# Antibody changes against the iron-only hydrogenase system regulator

The surface covered by this antibody Fv combined a helical face, the neighbouring strands and the C-terminal tail of its target, the iron-only hydrogenase system regulator from Eubacteriales. The sequence used may be one domain of that protein. All structures here were computed, and every verdict on binding came from a predicted score for the interface, with nothing measured.

Target sequence: MSAEVENRIAVISIIIEELKNAGRINELLSENAEHIIGRMGIPHRHRDLSIICIVLDAPMDVVSSLSGKIGMIDGVTSKTVTGKKSYKNQKPF

Starting design: VH: EVKLEESGGGLVQPGGSMKLSCVASGFKGYVYDINWVRQSPEKGLEWVAEINVQVYSDVTYYAESVKGRFTISSDKSKRSVYLQMNNLRAEDTGIYFCSLDLFFVEYWGQGTLVTVSS VL: QAVVTQESALTTSPGETVTLTCRSSTGAVTESSYPNWVQEKPDHLFTGLIGGTSYLIPGVPARFSGSLIGDKAALTITGAQTDDEAIYFCALIDESVRVFGGGTKLTVL

Co-folded model of the target and the binder:
């Protein structure tokens, strides 16, 4: 029986203080590209760090897995905010 | 295989207009960055404009030398990016490439020649 | 705006290790300069090699590597091959503008 998995909207805010680890973040984001509906990156050169915000439309196990993997990266601080409503998995366009 | 195809270049008089197209294919996802970069003998490689394609609102950036004259836009359903070039000048002559950035992996097209005759 | 400076030409031999450098006029190149490296072969064939300081783009041969050496970004080819003969550009981000170097012509003899 195939049931459609319900999605959540989530925002992951990421501060990268050791930029040598940006490649690992990019790999994780690339592996989840179908769930990313928005991204903003801000380099903060004065303090030699980067800020990334990504917006997800994904099942909760995807949100949780990605959040956890990002949180394990040295020199990276992240926080995830998840919306309360669930949605059917639909392509944005 | 990720591919980029530029088109729309040609000969144009100073003060004229031209629209370039960049069609991207062979990748998944809805968020990607497209840059226009031009190459000329006088200036080498020169960044022109960038669009950060999002599901809803795109973000655009322009080199100072083209602000007010060039407009970058997207058609998300076609995975296409456009560069509308107005009030063209001789110094805008060059080979225009689109490049796609997918999470720091960079792909380049073959280029399209723009000649602004004096 | 920064001027990005590269060696205009370098010559190496097959099997040798060669390092190309990328310097900024405005200060040391750091991780937040987002240095990246692109190869140009004849007929304007551009291929991305290194994203950021050291991220080897998938599909690029492992003999290519990126790093910071002193105040510069560096591209190292360990065990150069004849088909590595090309022009190599670096690019840096300076005040939210991407600035390309003039390119290094690498000859492999």
């Amino acid at each position: 029986m195939s049931a459609e998995v319900e999605n959540r909207i989530a925002v992951i805010s990421i501060i990268i203080e050791e930029l040598k680890n940006a490649g690992r973040i990019n790999e994780l984001l690339s592996e989840n590209a179908e769930h990313i509906i928005g991204r903003m990156g801000i380099p903060h050169r004065h303090r030699d760090l980067s800020i990334i915000c990504i917006v997800l439309d994904a099942p909760m196990d995807v949100v949780s897995s990605l959040s956890g993997k990002i949180g394990m990266i040295d020199g990276v601080t992240s926080k995830t905010v998840t919306g309360k409503k669930s949605y059917k998995n639909q392509k944005p366009f | 295989e990720v591919k980029l195809e530029e088109s729309g270049g040609g000969l144009v008089q100073p003060g004229g207009s031209m629209k370039l197209s960049c069609v991207a294919s062979g990748f998944k996802g809805y968020v990607y960055d497209i840059n226009w970069v031009r190459q000329s003998p006088e200036k080498g490689l020169e960044w022109v404009a960038e669009i950060n394609v999002q599901v809803y609102s795109d973000v655009t950036y322009y080199a100072e030398s083209v602000k007010g004259r060039f407009t970058i836009s997207s058609d998300k359903s076609k995975r296409s990016v456009y560069l509308q070039m107005n009030n063209l000048r001789a110094e805008d002559t060059g080979i225009y490439f689109c490049s796609l950035d997918l999470f720091f992996v960079e792909y380049w097209g073959q280029g399209t020649l723009v000649t602004v005759s004096s | 705006q920064a001027v990005v400076t590269q060696e205009s030409a370098l010559t190496t031999s097959p099997g040798e290790t060669v390092t190309l450098t990328c310097r900024s006029s405005t200060g040391a190149v750091t991780e937040s300069s987002y240095p990246n490296w692109v190869q140009e072969k004849p007929d304007h064939l551009f291929t991305g090699l290194i994203g950021g300081t050291s991220y080897l783009i998938p599909g690029v041969p492992a003999r290519f590597s990126g790093s910071l050496i002193g105040d510069k970004a560096a591209l190292t080819i360990t065990g150069a091959q004849t088909d590595d003969e090309a022009i190599y550009f670096c690019a840096l981000i300076d005040e939210s503008v991407r600035v390309f170097g003039g390119g290094t012509k690498l000859t492999v003899l």

Numbering runs sequentially along each chain. Antibody residues are marked heavy or light, and all others belong to the target.

At the start, heavy F103 and F104 lay against the helix around N26. Heavy V31 covered I36 through R39, while heavy Y30 and V55 met P92 and F93 in the tail. The light chain reached L19, G23 and the region from P43 to S50. Each candidate was made from the best design so far, called the working design, and compared with it.

## Light S33D + light I93L

This candidate scored below the starting design and was dropped. Light S33, in CDR-L1, had only grazed R45, while light I93, in CDR-L3, had packed against it and made a backbone hydrogen bond. The new model gave no reliable pose, so neither replacement could be assigned contacts or blame.

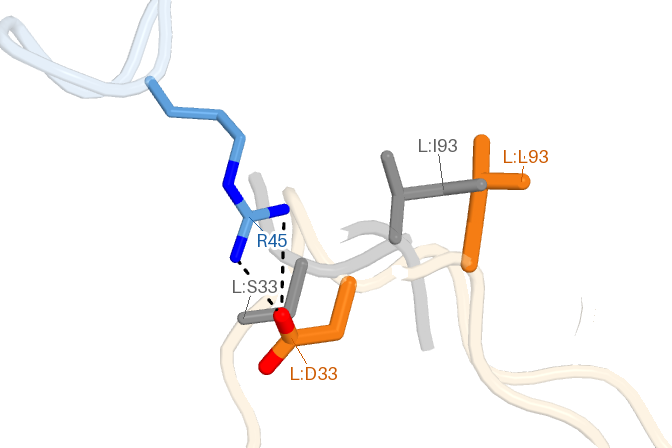
Light I93L and light S33D near target R45, with old side chains gray, new ones orange and target residues blue. Each close-up shows one of several predicted models, with close polar atoms joined by dashes; some don't hold up in repeat predictions, and the text doesn't count them.

## Heavy V105R + light E31Y

The pair was predicted to boost binding and became the working design. Heavy V105, in CDR-H3, had no consistent partner, whereas the longer arginine hydrogen-bonded to S30. Light E31 had touched L19, and tyrosine covered both L19 and K20, plausibly because a ring suits leucine and the hydrocarbon stem of lysine. Heavy F104 also gained packing on A22 and G23. Either change could have supplied the benefit.

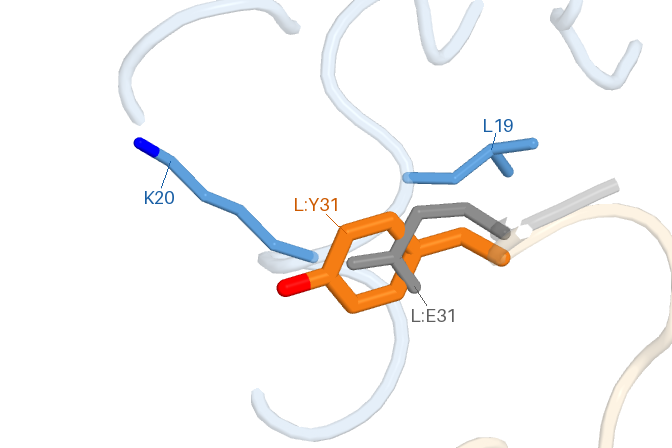
Light E31Y beside target L19 and K20.

## Heavy K28V + heavy F103L

Predicted binding was far worse, and neither change was kept. In CDR-H1, heavy V28 packed on E34 where lysine had brushed A33. Heavy F103 had spanned N26, L29 and S30, but leucine met S30 and A33. Light Y55 picked up N26, while heavy F104 lost A22 and G23. The smaller side chain may have unseated CDR-H3 from the helix, although heavy K28V could also have contributed.

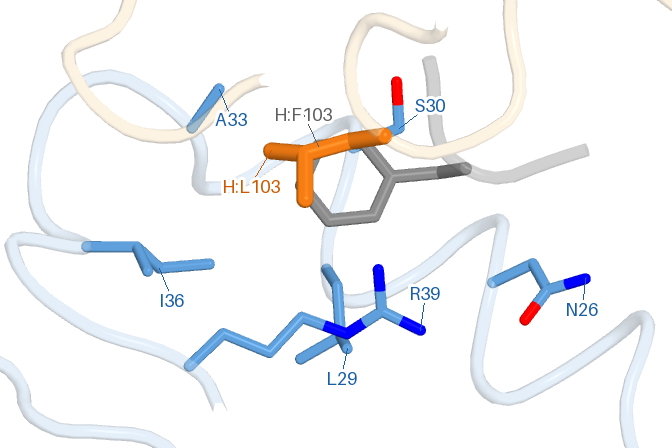
Heavy F103L with target N26, L29, S30, A33, I36 and R39.

## Light Y31R

Arginine here was predicted to diminish binding, so tyrosine stayed. Both reached L19 and K20, but with arginine, heavy F104 lost A22 and G23, even as light Y34 gained P43. A flexible, positive side chain may have been a poorer neighbour for K20 than a neutral ring.

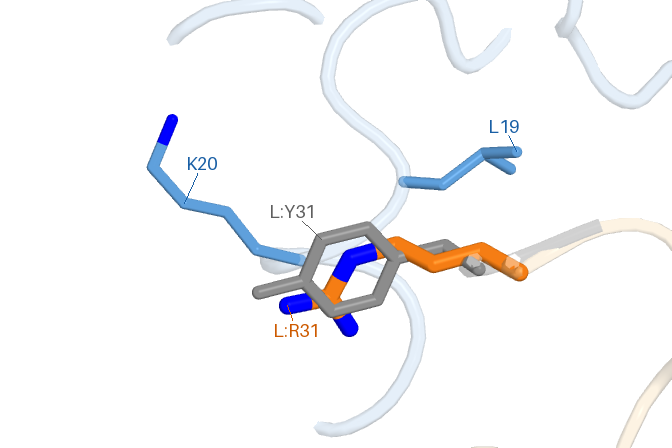
Light Y31R against target L19 and K20.

## Light Y55D

This change scored below the working design and was set aside. Light Y55, in CDR-L2, had rested on G23 and hydrogen-bonded to E27. Aspartate hardly reached G23 or N26, and heavy F104 again lost A22 and G23. Glycine leaves room for a ring to lie close to a helix. Aspartate probably failed to fill that space while adding negative charge near E27.

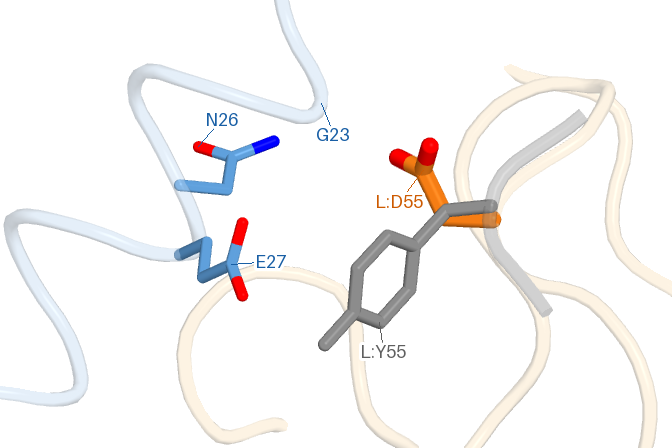
Light Y55D near target G23, N26 and E27.

## Heavy L102F

With phenylalanine here, the antibody was predicted to bind better, and the change was carried forward. Leucine at this CDR-H3 position had made no lasting contact, while the ring packed on A33. The larger side chain probably closed a gap above the small alanine.

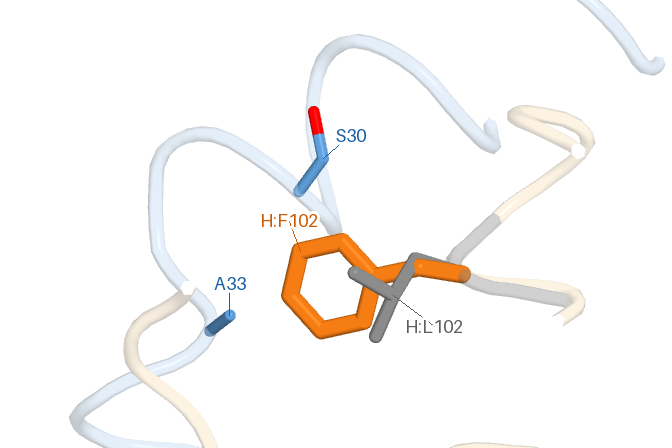
Heavy L102F beside target S30 and A33.

## Light S32G + light Y34M

These CDR-L1 changes left the score about level, and the working design stood. Light S32 had packed on R45 and hydrogen-bonded to D48. Glycine gave up both but retained the backbone hydrogen bond to R45. Light Y34 had only skimmed L19 and S50, and methionine found no steady partner. Unless the changes offset each other, neither original side chain seemed to be contributing much.

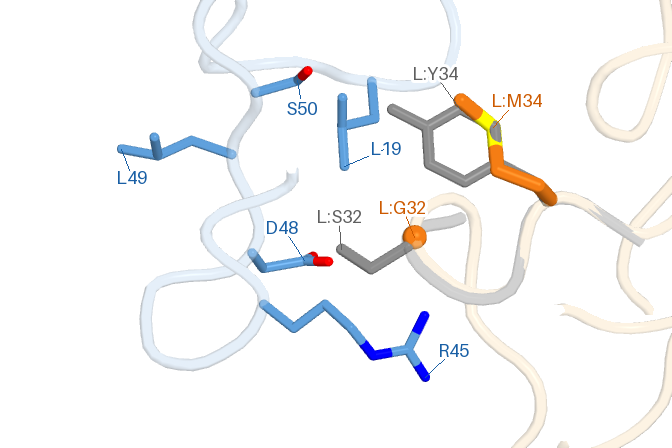
Light S32G and light Y34M with target L19, R45, D48, L49 and S50.

## Heavy V31K + light S32I

The candidate scored far below the working design and was discarded. Heavy V31 had covered I36, I37, G38 and R39, but lysine met only I36 and the like-charged R39. Light I32 packed on L19, P43 and R45, without serine's hydrogen bonds to R45 and D48. Heavy F103 traded N26 for A33, and heavy F104 lost A22 and G23. Charge repulsion or an awkwardly branched isoleucine could each have disturbed the fit.

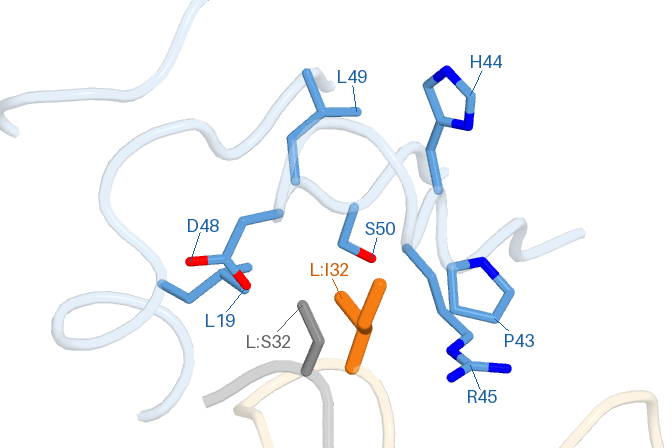
Light S32I among target L19, P43, H44, R45, D48, L49 and S50.

## Heavy V55G

Predicted binding was essentially unchanged, and valine was retained. Glycine at this CDR-H2 position lost the packing on I37 and F93 but preserved the backbone-to-backbone hydrogen bond with I37. Light S32 also stopped packing on R45. The valine side chain therefore appeared dispensable.

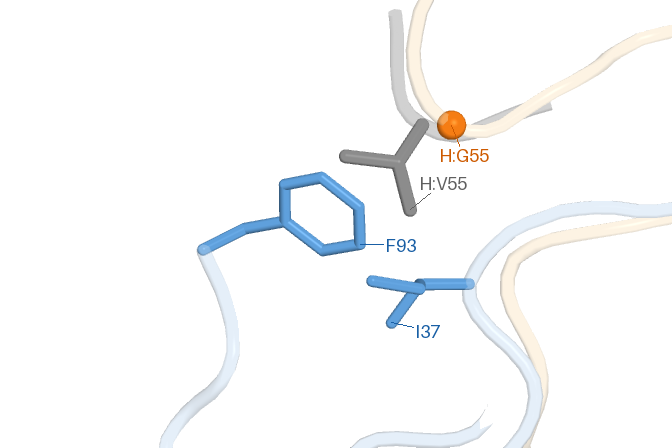
Heavy V55G near target I37 and F93.

## Light S32L + light S33D

Together these scored above the working design, and both were adopted. Leucine gave up serine's hydrogen bond to D48 but kept the backbone bond to R45 and packed on L19, P43, R45, D48 and L49. Light D33 turned a glancing contact with R45 into a salt bridge, and light Y34 gained P43.

The pair seemed to fill a partly hydrophobic recess and complement the charge beside it, though their shares could not be separated. Light S33D had fared differently alongside light I93L, a reminder that a paired result does not judge either member alone.

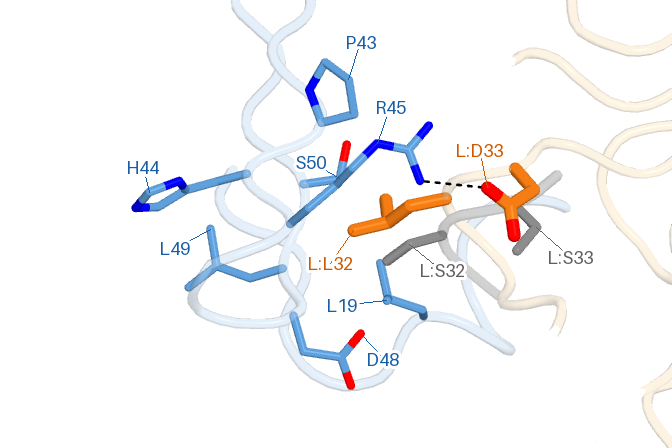
Light S32L and light S33D with target L19, P43, H44, R45, D48, L49 and S50.

## Heavy G29P + light Y31W

This combination was predicted to diminish binding sharply and was not kept. In CDR-H1, proline packed on A33 where glycine had grazed A33 and E34. Light W31 held L19 but lost tyrosine's contact with K20. Heavy V31 also lost R39, and heavy F102 lost A33. Proline may have constrained the loop unfavourably, or the larger ring may have fitted poorly.

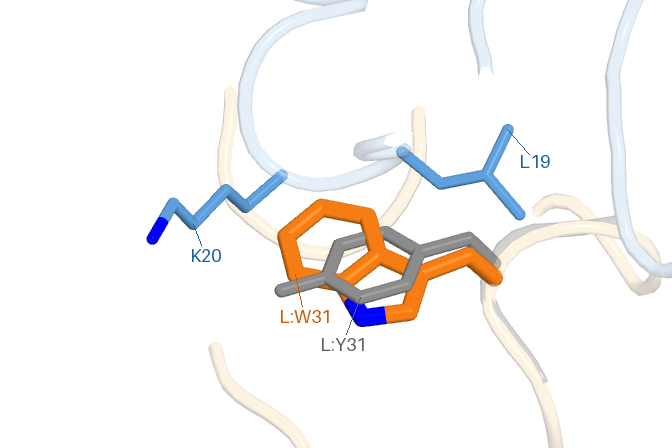
Light Y31W beside target L19 and K20.

## Heavy R105N + light L32S

The resulting antibody was predicted to bind worse, so both changes were rejected. Heavy R105 by then made a salt bridge with E27 as well as its hydrogen bond to S30, whereas asparagine scarcely reached S30. Light S32 recovered the D48 hydrogen bond but, of leucine's packing partners, kept only R45. Light Y34 lost P43, and light Y55 stopped packing on E27. Both shorter side chains gave up contacts, so either could explain the decline.

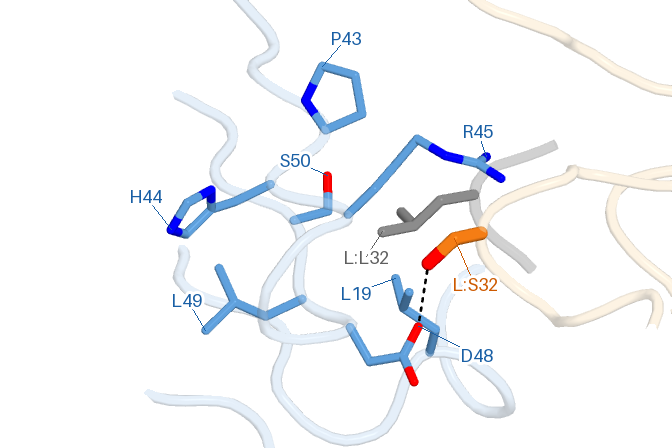
Light L32S among target L19, P43, H44, R45, D48, L49 and S50.

## Heavy Y30F + light L32E

The score fell far below that of the working design, which was retained. Without its hydroxyl, heavy F30 kept P92 and F93 but lost E34. Light E32 left leucine's recess for packing and a backbone hydrogen bond with R47, and the whole pose shifted.

Salt bridges appeared from heavy D33 to R39 and from heavy E50 to R45. However, heavy F103 exchanged N26 for A33, and heavy F104 lost A22 and G23. Glutamate may have been unwelcome near D48, though its effect was not isolated. The new salt bridges evidently did not make up for the losses.

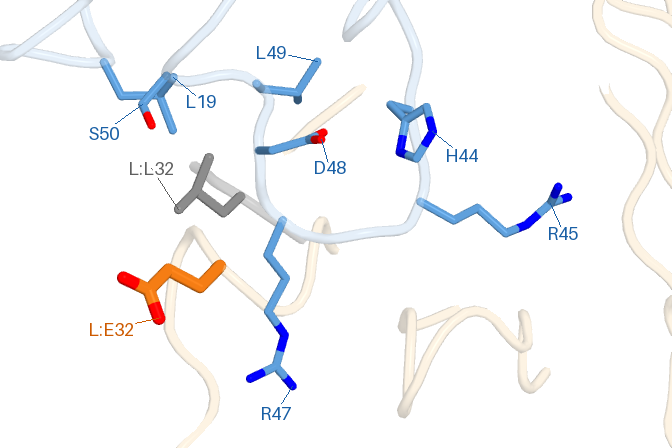
Light L32E with target L19, H44, R45, R47, D48, L49 and S50.

## Heavy V55R + light L32W

Much worse binding was predicted, and the pair was dropped. Heavy R55 packed on I37 and F93 as valine had. Light W32 kept most of leucine's contacts but missed P43. Light Y34 moved from P43 to L19, light Y55 lost its packing on E27, and light I93 lost its backbone bond to R45. Tryptophan may have crowded the site, but these contacts did not fully explain so large a drop or clear the arginine.

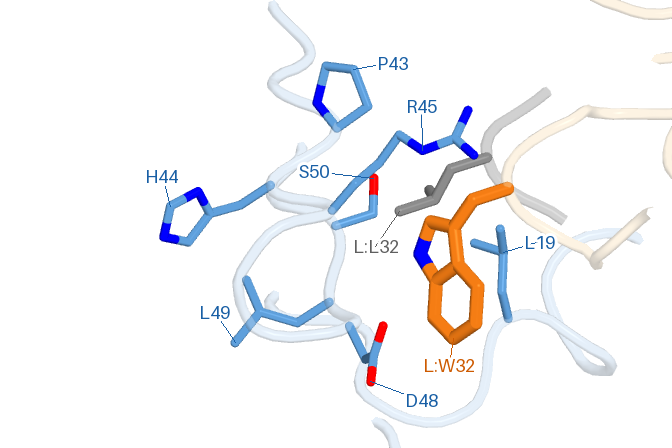
Light L32W among target L19, P43, H44, R45, D48, L49 and S50.

## Light Y34F

This candidate scored about the same as the working design, so tyrosine remained. Both rings packed on P43, suggesting that the hydroxyl added little.

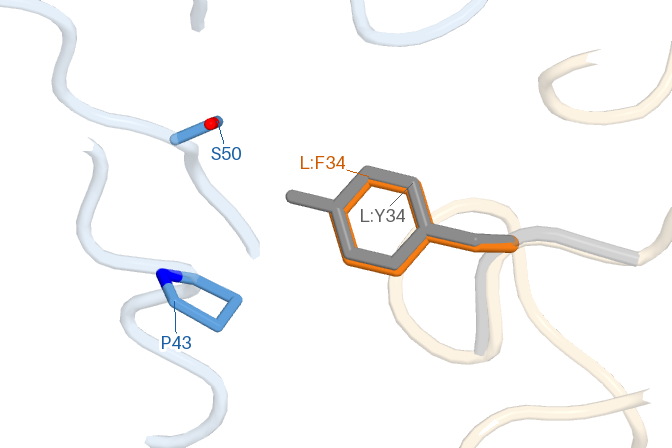
Light Y34F near target P43 and S50.

## The best design and what the target favoured

The best design carried heavy L102F + heavy V105R + light E31Y + light S32L + light S33D. It scored far above the start, with a confidently predicted interface.

Final design: VH: EVKLEESGGGLVQPGGSMKLSCVASGFKGYVYDINWVRQSPEKGLEWVAEINVQVYSDVTYYAESVKGRFTISSDKSKRSVYLQMNNLRAEDTGIYFCSLDFFFREYWGQGTLVTVSS VL: QAVVTQESALTTSPGETVTLTCRSSTGAVTYLDYPNWVQEKPDHLFTGLIGGTSYLIPGVPARFSGSLIGDKAALTITGAQTDDEAIYFCALIDESVRVFGGGTKLTVL

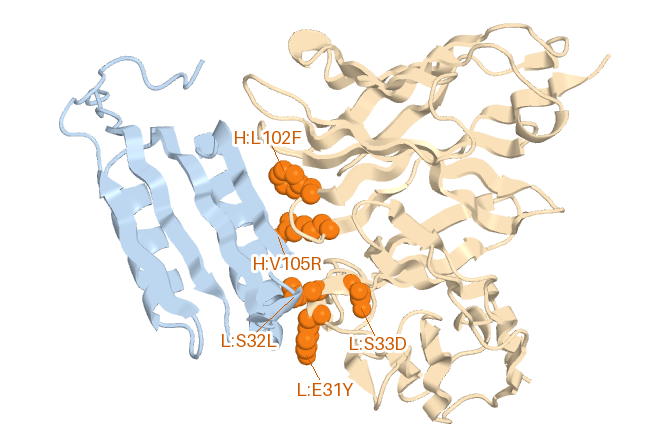
The whole final complex, with the target pale blue, the binder pale orange and side chains that differ from the start as orange spheres.

Along the helix from A22 to A33, the predictions favoured aromatic cover from heavy F102, F103 and F104 and light Y55, with heavy R105 pairing with E27 and S30. Several losing candidates shared the loss of heavy F104 packing on A22 and G23. At L19 and K20, light Y31 was preferred to arginine. Around P43 and R45, the favoured combination was a medium-sized hydrophobic light L32 beside an acidic light D33, with the backbone bonds from light L32 and I93 to R45 intact. Heavy V31 on I36 through R39 and heavy Y30 on the tail completed the interface, while heavy position 55 tolerated glycine and light position 34 tolerated phenylalanine.

The clearest things to avoid, according to the predictions, were aspartate at light 55 and arginine at light 31. Evidence from pairs alone also cautioned against lysine at heavy 31, proline at heavy 29, leucine at heavy 103, tryptophan at light 31, and isoleucine, glutamate or tryptophan at light 32.